# Editing a minibinder against ribosomal RNA large subunit methyltransferase H

The target was ribosomal RNA large subunit methyltransferase H from a Bacteroidales bacterium.

Target sequence: MNIVLLCMGKTQMPYLKEGIHDYEKRLKHYVRFARIELPDLKNTASTPIPSIKEKEGKQLLKQVKSGDHLILFDERGSTYTSKQMSFQIEQHLQKGTKRLVFAIGGAYGFSEEIKNRAQETWSLSSLTFPHQLVRLLCIEQIYRCFTIIKRENYHHE

Starting binder sequence: MSDLTEQDRELLKILSDAPLRFAERYYPDDPEIMRLARETGKARTYEEWQKLFEEFNAEVEAARQ

The two are predicted to dock like this:
Amino acid sequence: MNIVLLCMGKTQMPYLKEGIHDYEKRLKHYVRFARIELPDLKNTASTPIPSIKEKEGKQLLKQVKSGDHLILFDERGSTYTSKQMSFQIEQHLQKGTKRLVFAIGGAYGFSEEIKNRAQETWSLSSLTFPHQLVRLLCIEQIYRCFTIIKRENYHHE
Amino acid sequence: MSDLTEQDRELLKILSDAPLRFAERYYPDDPEIMRLARETGKARTYEEWQKLFEEFNAEVEAARQ
Repeated sequence: MNIVLLCMGKTQMPYLKEGIHDYEKRLKHYVRFARIELPDLKNTASTPIPSIKEKEGKQLLKQVKSGDHLILFDERGSTYTSKQMSFQIEQHLQKGTKRLVFAIGGAYGFSEEIKNRAQETWSLSSLTFPHQLVRLLCIEQIYRCFTIIKRENYHHE
Repeated sequence: MSDLTEQDRELLKILSDAPLRFAERYYPDDPEIMRLARETGKARTYEEWQKLFEEFNAEVEAARQ
């Protein structure tokens, strides 16, 4: 199974880049993982928010293949603990999901088009975080899920 | 809401650890950056965390210029 973390926009803050890189290195010991950061849209200062969301949605969808299982990280999604997320990821491993794609939108969230394509929408918290910080949280939580799966399998040996 | 769930405390700790490690590596002798990084990790509410985190970012940005 390949896991993809798909982000609309580049990570700007240096401490986020370093933190994300650290978890990415750790995660790659457990699973095939890729992180894709799409370029920020240009000349958006005069562009209406709904048009920004639509354009971002189209860029995200270009990275999504027809067979992918797409999960959106959005505050309005189903709230899962780390243990609950680990169970869901383990189910994907067992059923042979080829490509599991987690998407993080831009500052304004997701268009209806990408919401309609997504199989699931997950939330980490009822708190609202800036979208770049959500990237660090998501990759840490995915990493944590694999530590939980490995620990449980190790203990059952 | 001023009260944090256990999950939210874990998430804020993750978000505070990265700035602290960055400050220790690149700004160990900057007392204001170091103070803000440490205080952000001790925040007891989301609002307190948010204010300290914003101040930390402003100080780092000023130091990079």

Every structure here was predicted, and every binding outcome was inferred from those models without any measurement.

## The Phe129 patch and Glu18

The first mutant changed binder Leu11 to Val, Arg21 to Lys, Tyr46 to Lys and Phe53 to Met. Against the parent, the best design so far, it was predicted to be a much poorer binder. In helix 1, Val11 reached target Ser125 and Phe129 but gave up leucine's packing on Leu124 and Gln141, and Lys21 sat near the like charge of target Arg26. In helix 3, Lys46 lost the ring's contacts with target Leu127 and Phe129, and Met53 lost target Leu133. Thinner hydrophobic packing probably contributed.

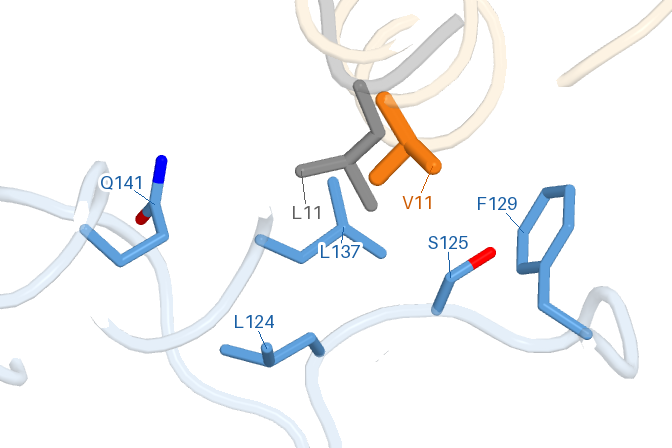
Binder Leu11 to Val near target Leu124, Leu137 and Gln141, with the old side chain gray, the new one orange and target residues blue. The close-ups each come from a single predicted structure, whose polar contacts are dashed; the description keeps to bonds found in a majority of the models.

With Arg25 to Leu and Tyr26 to Ile applied to helix 1, modelled binding fell sharply. Binder Tyr26 had packed against target Glu18 and hydrogen-bonded to it, while Arg25 had grazed it. Neither aliphatic replacement could offer the carboxylate a polar partner, and neither held a steady target contact.

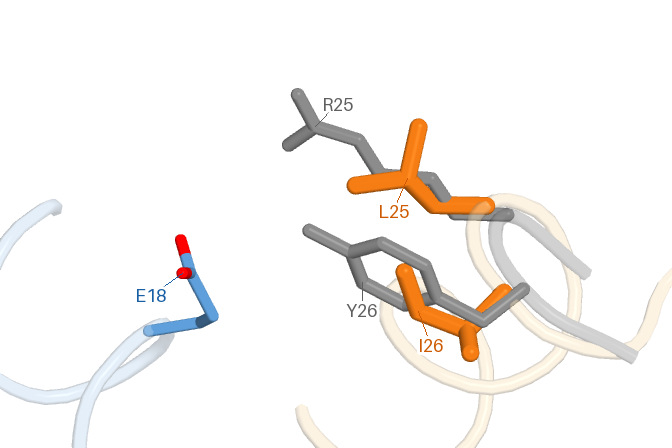
Binder Tyr26 to Ile and Arg25 to Leu beside target Glu18.

Predicted affinity for the mutant with Gln7 to Ala and Tyr46 to Leu went down steeply. The binder could not be placed with confidence, so only the old contacts offered clues. Gln7 had scarcely met the target, whereas Tyr46 had covered target Leu127 and Phe129 and hydrogen-bonded to the Thr128 backbone. Leucine may have been a poor substitute for a flat ring.

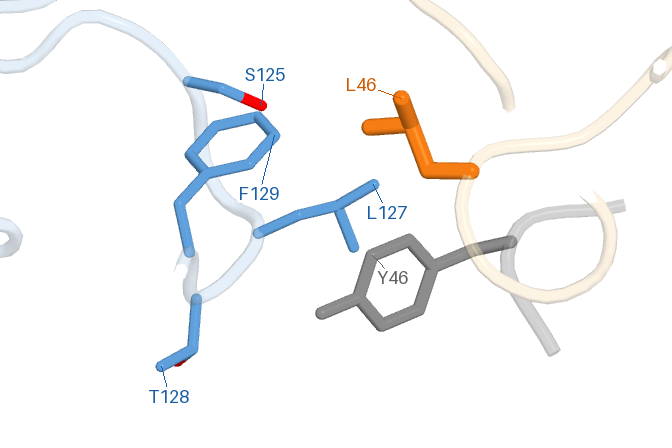
Binder Tyr46 to Leu with target Leu127, Thr128 and Phe129.

## The inner face of helix 1

The mutant combining Leu4 to Lys, Asp8 to Ile, Leu11 to Glu and Arg25 to Asn showed a large loss in computed affinity. It had no reliable pose. In the parent, binder Asp8 had hydrogen-bonded to target Ser125, and Leu11 had nestled against target Leu124, Leu137 and Gln141. The edits removed a hydrogen-bond acceptor and put a charge at a largely greasy site, either of which could have been costly.

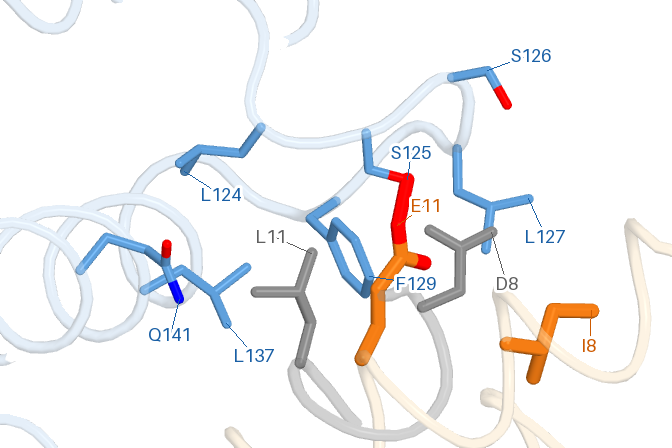
Binder Leu11 to Glu and Asp8 to Ile near target Leu124, Ser125 and Leu137.

Against the parent, Leu12 to Ser with Phe22 to Tyr was predicted to leave a far weaker binder. Its placement was uncertain. Binder Leu12 had rested on target Phe129, and Phe22 on target Pro14 and Tyr15. Tyrosine preserved a ring, while serine removed most of a hydrophobic side chain, making position 12 the likelier culprit.

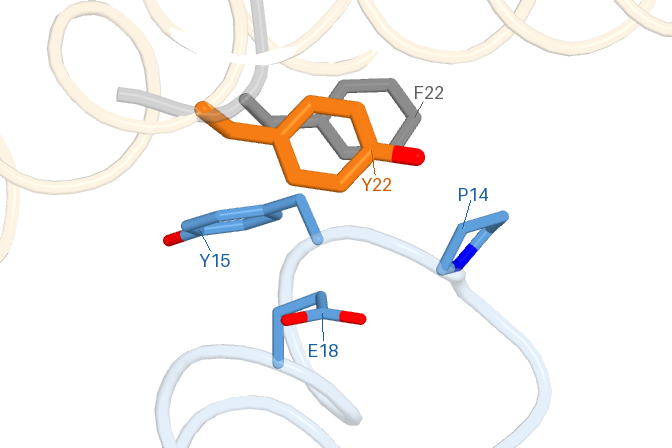
Binder Phe22 to Tyr with target Pro14, Tyr15 and Glu18.

When Leu11 to Met and Leu12 to Glu were applied, expected binding dropped a long way. No trustworthy complex emerged. Methionine kept binder position 11 hydrophobic, but glutamate brought a carboxylate to the spot that had covered target Phe129. An aromatic face offers little to repay stripping water from a negative charge.

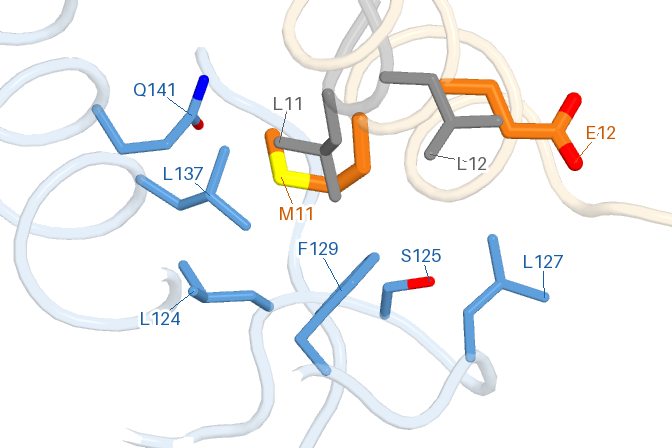
Binder Leu11 to Met and Leu12 to Glu near target Leu124, Phe129 and Leu137.

## Around Ser82, Leu137 and the Ser125 loop

Predicted affinity for the mutant with Gln7 to Arg and Tyr26 to Val went up. Binder Gln7 had only brushed the target around Tyr80, Ser82, Leu124 and Gln141. The longer Arg7 hydrogen-bonded to the backbones of target Tyr80 and Leu124, bonded to Ser82 and Gln141, and lay against Thr81. A guanidinium group donates hydrogen bonds in several directions, which suits such a cluster of acceptors.

Binder Val26 gave up the contact with target Glu18, and Trp49 slipped off target Phe129. The arginine therefore looked like the source of the gain, though it was not tested alone. Both edits were carried forward in the new parent.

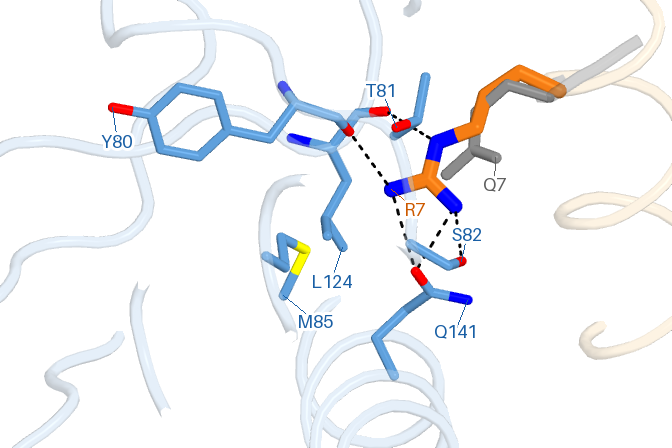
Binder Gln7 to Arg among target Tyr80, Thr81, Ser82, Leu124 and Gln141.

The mutant with Ile14 to Thr and Tyr46 to Phe gave a large loss in modelled affinity. Binder Thr14 still packed on target Leu136, Leu137 and Glu140, and Phe46 still covered target Leu127 and Phe129. Only the hydrogen bond to the Thr128 backbone disappeared, and the contacts did not explain so large a drop.

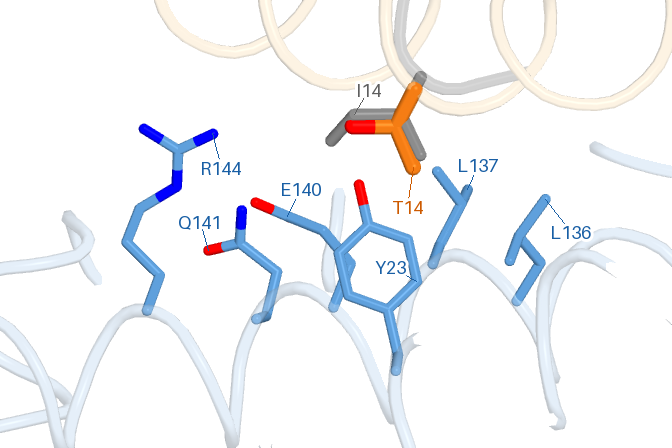
Binder Ile14 to Thr with target Leu136, Leu137 and Glu140.

Compared with the parent, Asp8 to Ser with Tyr46 to Phe was predicted to bind much more poorly. No dependable pose was found. Both binder residues had hydrogen-bonded to one target loop, at Ser125 and Thr128. Phenylalanine lacks the hydroxyl and serine may have been too short, so the pair could have loosened both ties at once.

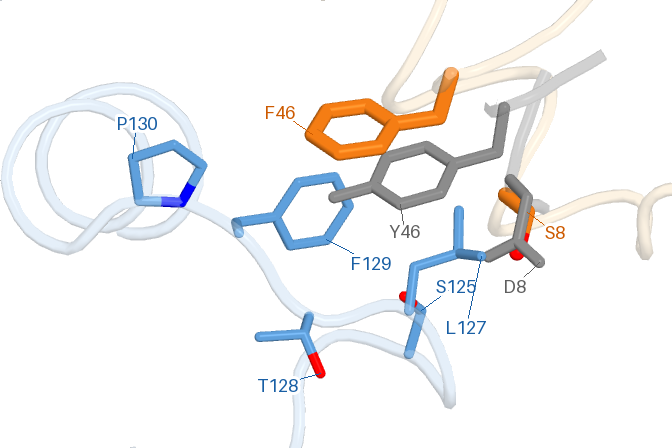
Binder Tyr46 to Phe and Asp8 to Ser along target Ser125, Leu127, Thr128 and Phe129.

With Arg7 to Leu and Asp8 to Phe in place, computed binding went down heavily. The model could not settle on a pose. Neither new side chain could supply the hydrogen bonds that binder Arg7 had made around target Ser82, or that Asp8 had made to target Ser125. This end of the interface appeared to need polar groups.

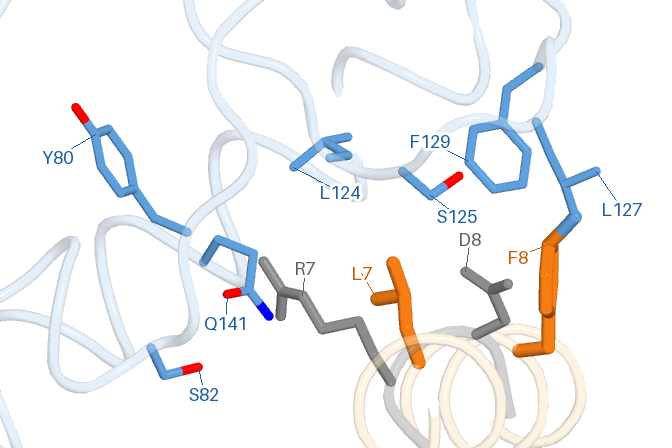
Binder Arg7 to Leu and Asp8 to Phe near target Tyr80, Ser82, Ser125 and Gln141.

## Between Tyr15 and Leu133

Predicted affinity for the mutant with Arg21 to Thr and Phe53 to Trp fell far below the parent's. Binder Thr21 lost only a glancing contact with target Asp22. Trp53 kept target Leu133, reached Met13 and Pro130, and traded packing on Tyr15 for a hydrogen bond. The bulkier ring may have fitted less well, but the contacts gave no clear explanation.

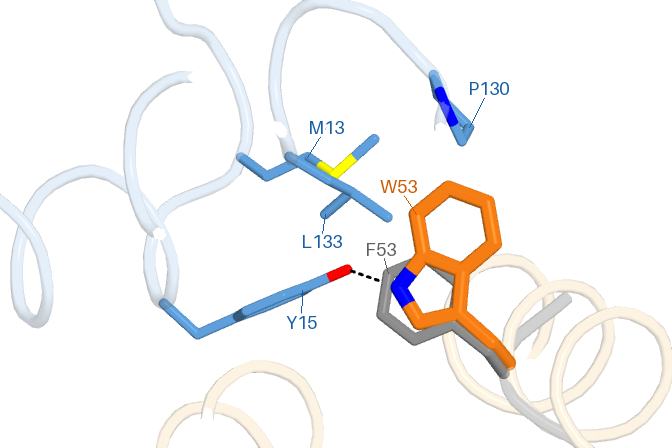
Binder Phe53 to Trp among target Met13, Tyr15, Pro130 and Leu133.

The mutant carrying Pro19 to Arg, Phe22 to Leu, Tyr46 to Arg and Asn57 to Ser showed a large loss in predicted affinity. Binder Arg19 gained a hydrogen bond to target Tyr15, while Ser57 lost one. Leu22 no longer reached target Pro14 or Glu18, and Arg46 left target Leu127 and Phe129 to bond with Ser126. Binder Leu12 and Leu15 also came off Phe129. The new polar contacts apparently could not replace that packing.

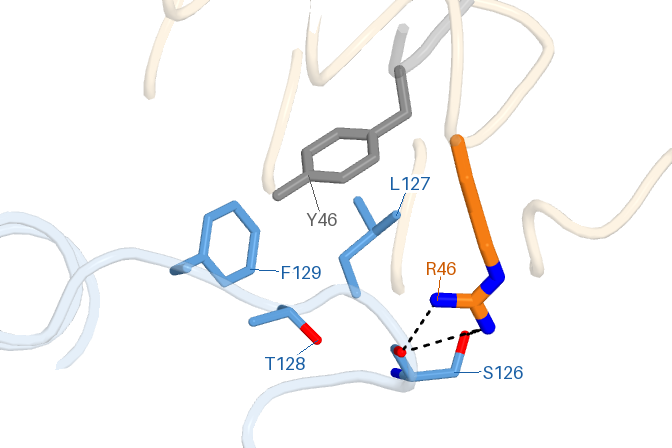
Binder Tyr46 to Arg beside target Ser126, Leu127, Thr128 and Phe129.

Against the parent, Asp8 to Tyr, Leu12 to Met, Leu15 to Phe and Asn57 to Gln were together predicted to make a far poorer binder. The resulting pose was unreliable. Binder Leu15 had sat among target Phe129, Leu133, Leu136 and Leu137, where a ring may have been too bulky. The edits also altered the hydrogen-bond partners of target Ser125 and Tyr15, so no single cause stood out.

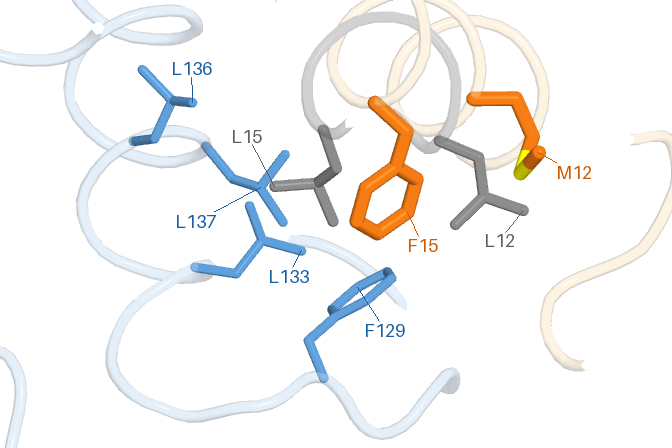
Binder Leu15 to Phe and Leu12 to Met with target Phe129, Leu133, Leu136 and Leu137.

## The target helix from Leu133 to Arg144

Once Glu10 to Asp, Ile14 to Val, Ala18 to His and Tyr46 to Arg were applied, modelled binding declined steeply. The binder found no convincing position. Its Glu10 had formed a salt bridge with target Arg144, which the shorter aspartate might not reach. Histidine added bulk where Ala18 had skimmed target Tyr15, Gly19 and Leu136, and position 46 again lost its ring.

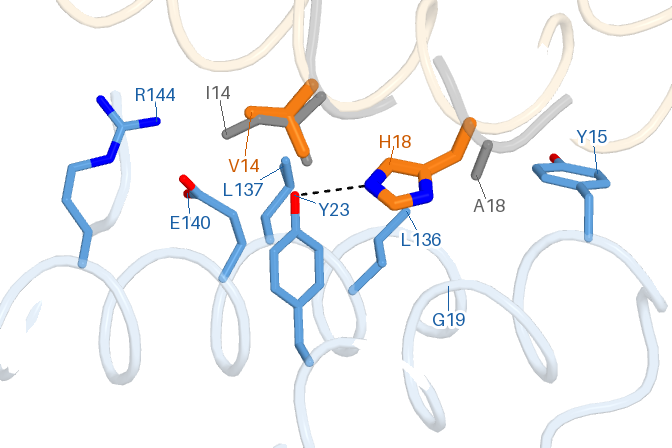
Binder Ile14 to Val and Ala18 to His near target Tyr15, Gly19, Leu136 and Glu140.

Expected affinity for the mutant with Leu15 to Ile and Phe53 to Tyr went down greatly. Binder Ile15 kept target Phe129, Leu133 and Leu137 but lost Leu136. Tyr53 kept its packing and added a hydrogen bond to target Tyr15. Isoleucine's different branching or a partly buried hydroxyl may have mattered, but these modest changes did not account for the size of the loss.

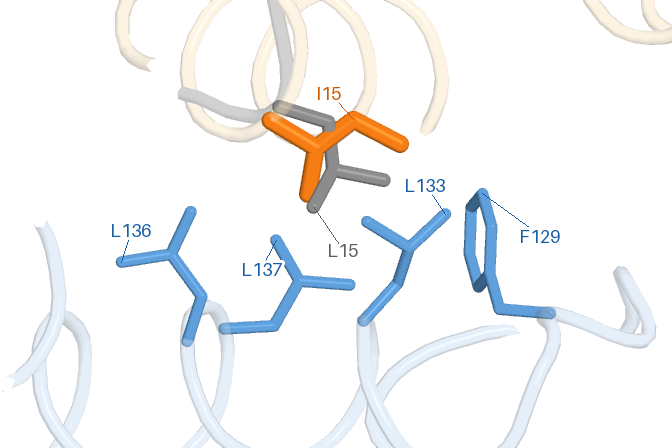
Binder Leu15 to Ile with target Phe129, Leu133, Leu136 and Leu137.

The mutant with Arg7 to Val, Leu11 to Tyr, Ile14 to Tyr and Tyr46 to Gln registered a large loss in computed affinity. Its docking was uncertain. Valine could not reproduce binder Arg7's hydrogen bonds, and glutamine removed the ring over target Phe129. The tyrosines may also have crowded target Leu137, which both Leu11 and Ile14 had touched.

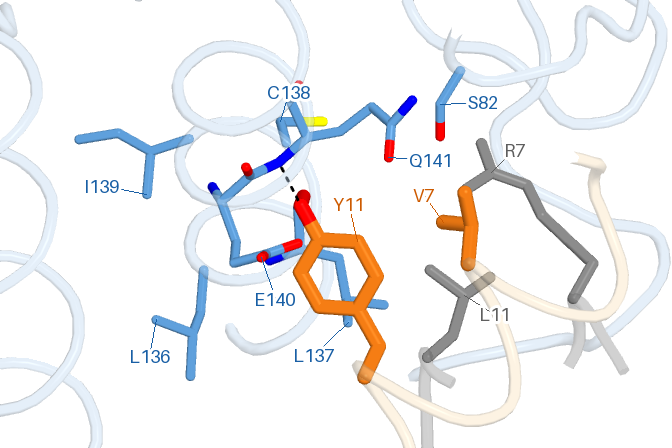
Binder Leu11 to Tyr and Arg7 to Val near target Ser82, Leu137 and Gln141.

Relative to the parent, Arg7 to Met with Ile14 to Arg was predicted to leave a much weaker binder. Again there was no secure pose. Methionine had length but no hydrogen-bond donors for the target's Ser82 site. Binder Arg14 might have paired with target Glu140, but it also brought a long, charged side chain toward Leu136, Leu137 and the positive Arg144.

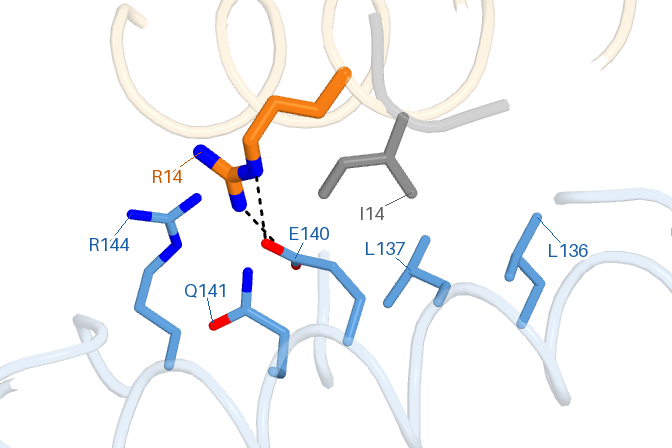
Binder Ile14 to Arg near target Leu136, Leu137, Glu140 and Arg144.

## Pro14, Tyr15 and the loops across the interface

With Ile14 to Thr, Phe22 to Tyr, Tyr46 to Phe and Asn57 to Asp applied, predicted binding went up. Binder Thr14 and Phe46 kept their predecessors' packing, although the bond to target Thr128 was lost. Tyr22 stayed on target Pro14, Tyr15 and Glu18, Asp57 kept the hydrogen bond to Tyr15, and binder Trp49 returned to target Phe129.

Thr14 and Phe46 had fared badly as a pair on the same parent, so the difference lay in adding Tyr22, Asp57 or both. A charged carboxylate may have accepted the target tyrosine's hydrogen bond better than an amide did, but the nearly unchanged contacts could not settle this. All four edits passed into the new parent.

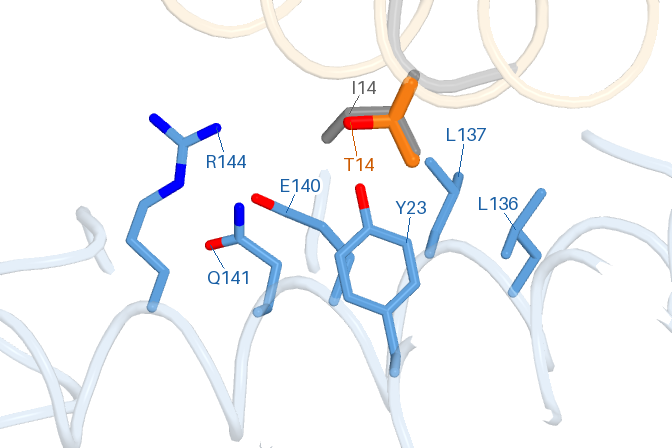
Binder Ile14 to Thr beside target Leu136, Leu137 and Glu140.

Predicted affinity for the mutant with Asp8 to Phe, Arg25 to His, Glu61 to Arg and Arg64 to Glu dropped sharply. It yielded no credible pose. In the parent, binder Asp8 had bonded to target Ser125, Arg25 had formed a salt bridge with target Glu18, and Arg64 had rested on target Pro14, while Glu61 had no steady target contact. Losing the polar anchors at positions 8 and 25 was a plausible cause.

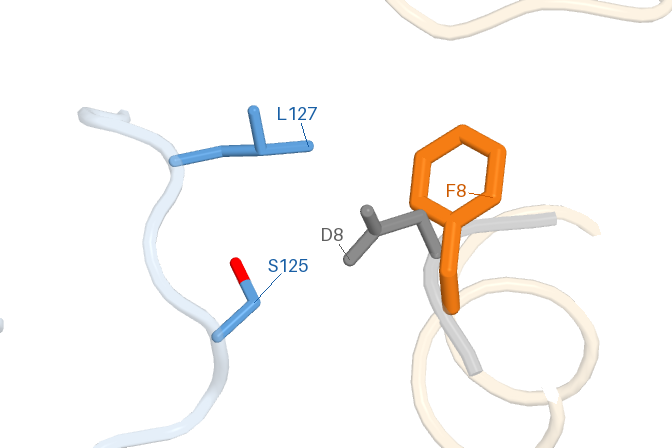
Binder Asp8 to Phe with target Ser125 and Leu127.

## The resulting interface

The best design carried Gln7 to Arg, Ile14 to Thr, Phe22 to Tyr, Tyr26 to Val, Tyr46 to Phe and Asn57 to Asp. It was predicted to bind far better than the starting binder, with a confidently modelled interface.

Best binder sequence: MSDLTERDRELLKTLSDAPLRYAERVYPDDPEIMRLARETGKARTFEEWQKLFEEFDAEVEAARQ

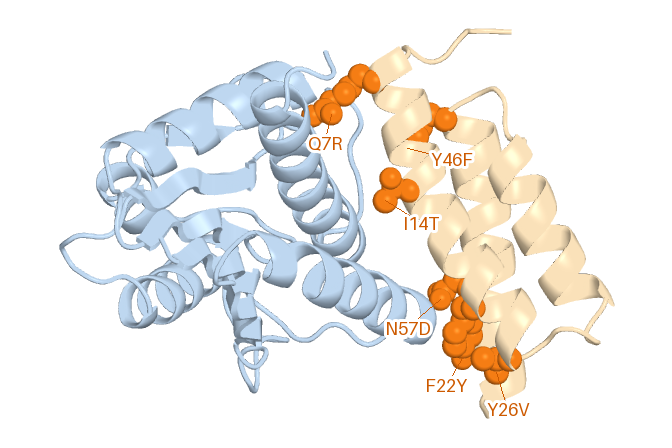
The whole final complex, with the target pale blue, the binder pale orange and side chains that differ from the start as orange spheres.

The predictions favored a hydrophobic center. Leucines at binder positions 11, 12 and 15, with rings at 46 and 49, covered target Leu124, Leu127, Phe129, Leu133 and Leu137. Position 46 held either tyrosine or phenylalanine, and position 14 either isoleucine or threonine, though the latter choices did well only alongside Tyr22 and Asp57. Target Tyr15 was surrounded by binder Pro19, Tyr22, Phe53 and Phe56, with Asp57 as its hydrogen-bond partner.

At the edges, the models favored polar side chains matched to specific partners: binder Arg7 for the acceptors around target Ser82 and Gln141, Asp8 for Ser125, Glu10 for Arg144, and Arg25 for Glu18.

The predictions argued against nonpolar residues at binder positions 7 and 8, polar or charged ones at 11 and 12, bulky ones at 14 and 15, removing the ring at 46, and replacing Phe53. Because every mutant combined edits, these preferences were inferred from combinations, and an edit that fared badly in one setting could still belong to a better predicted binder in another.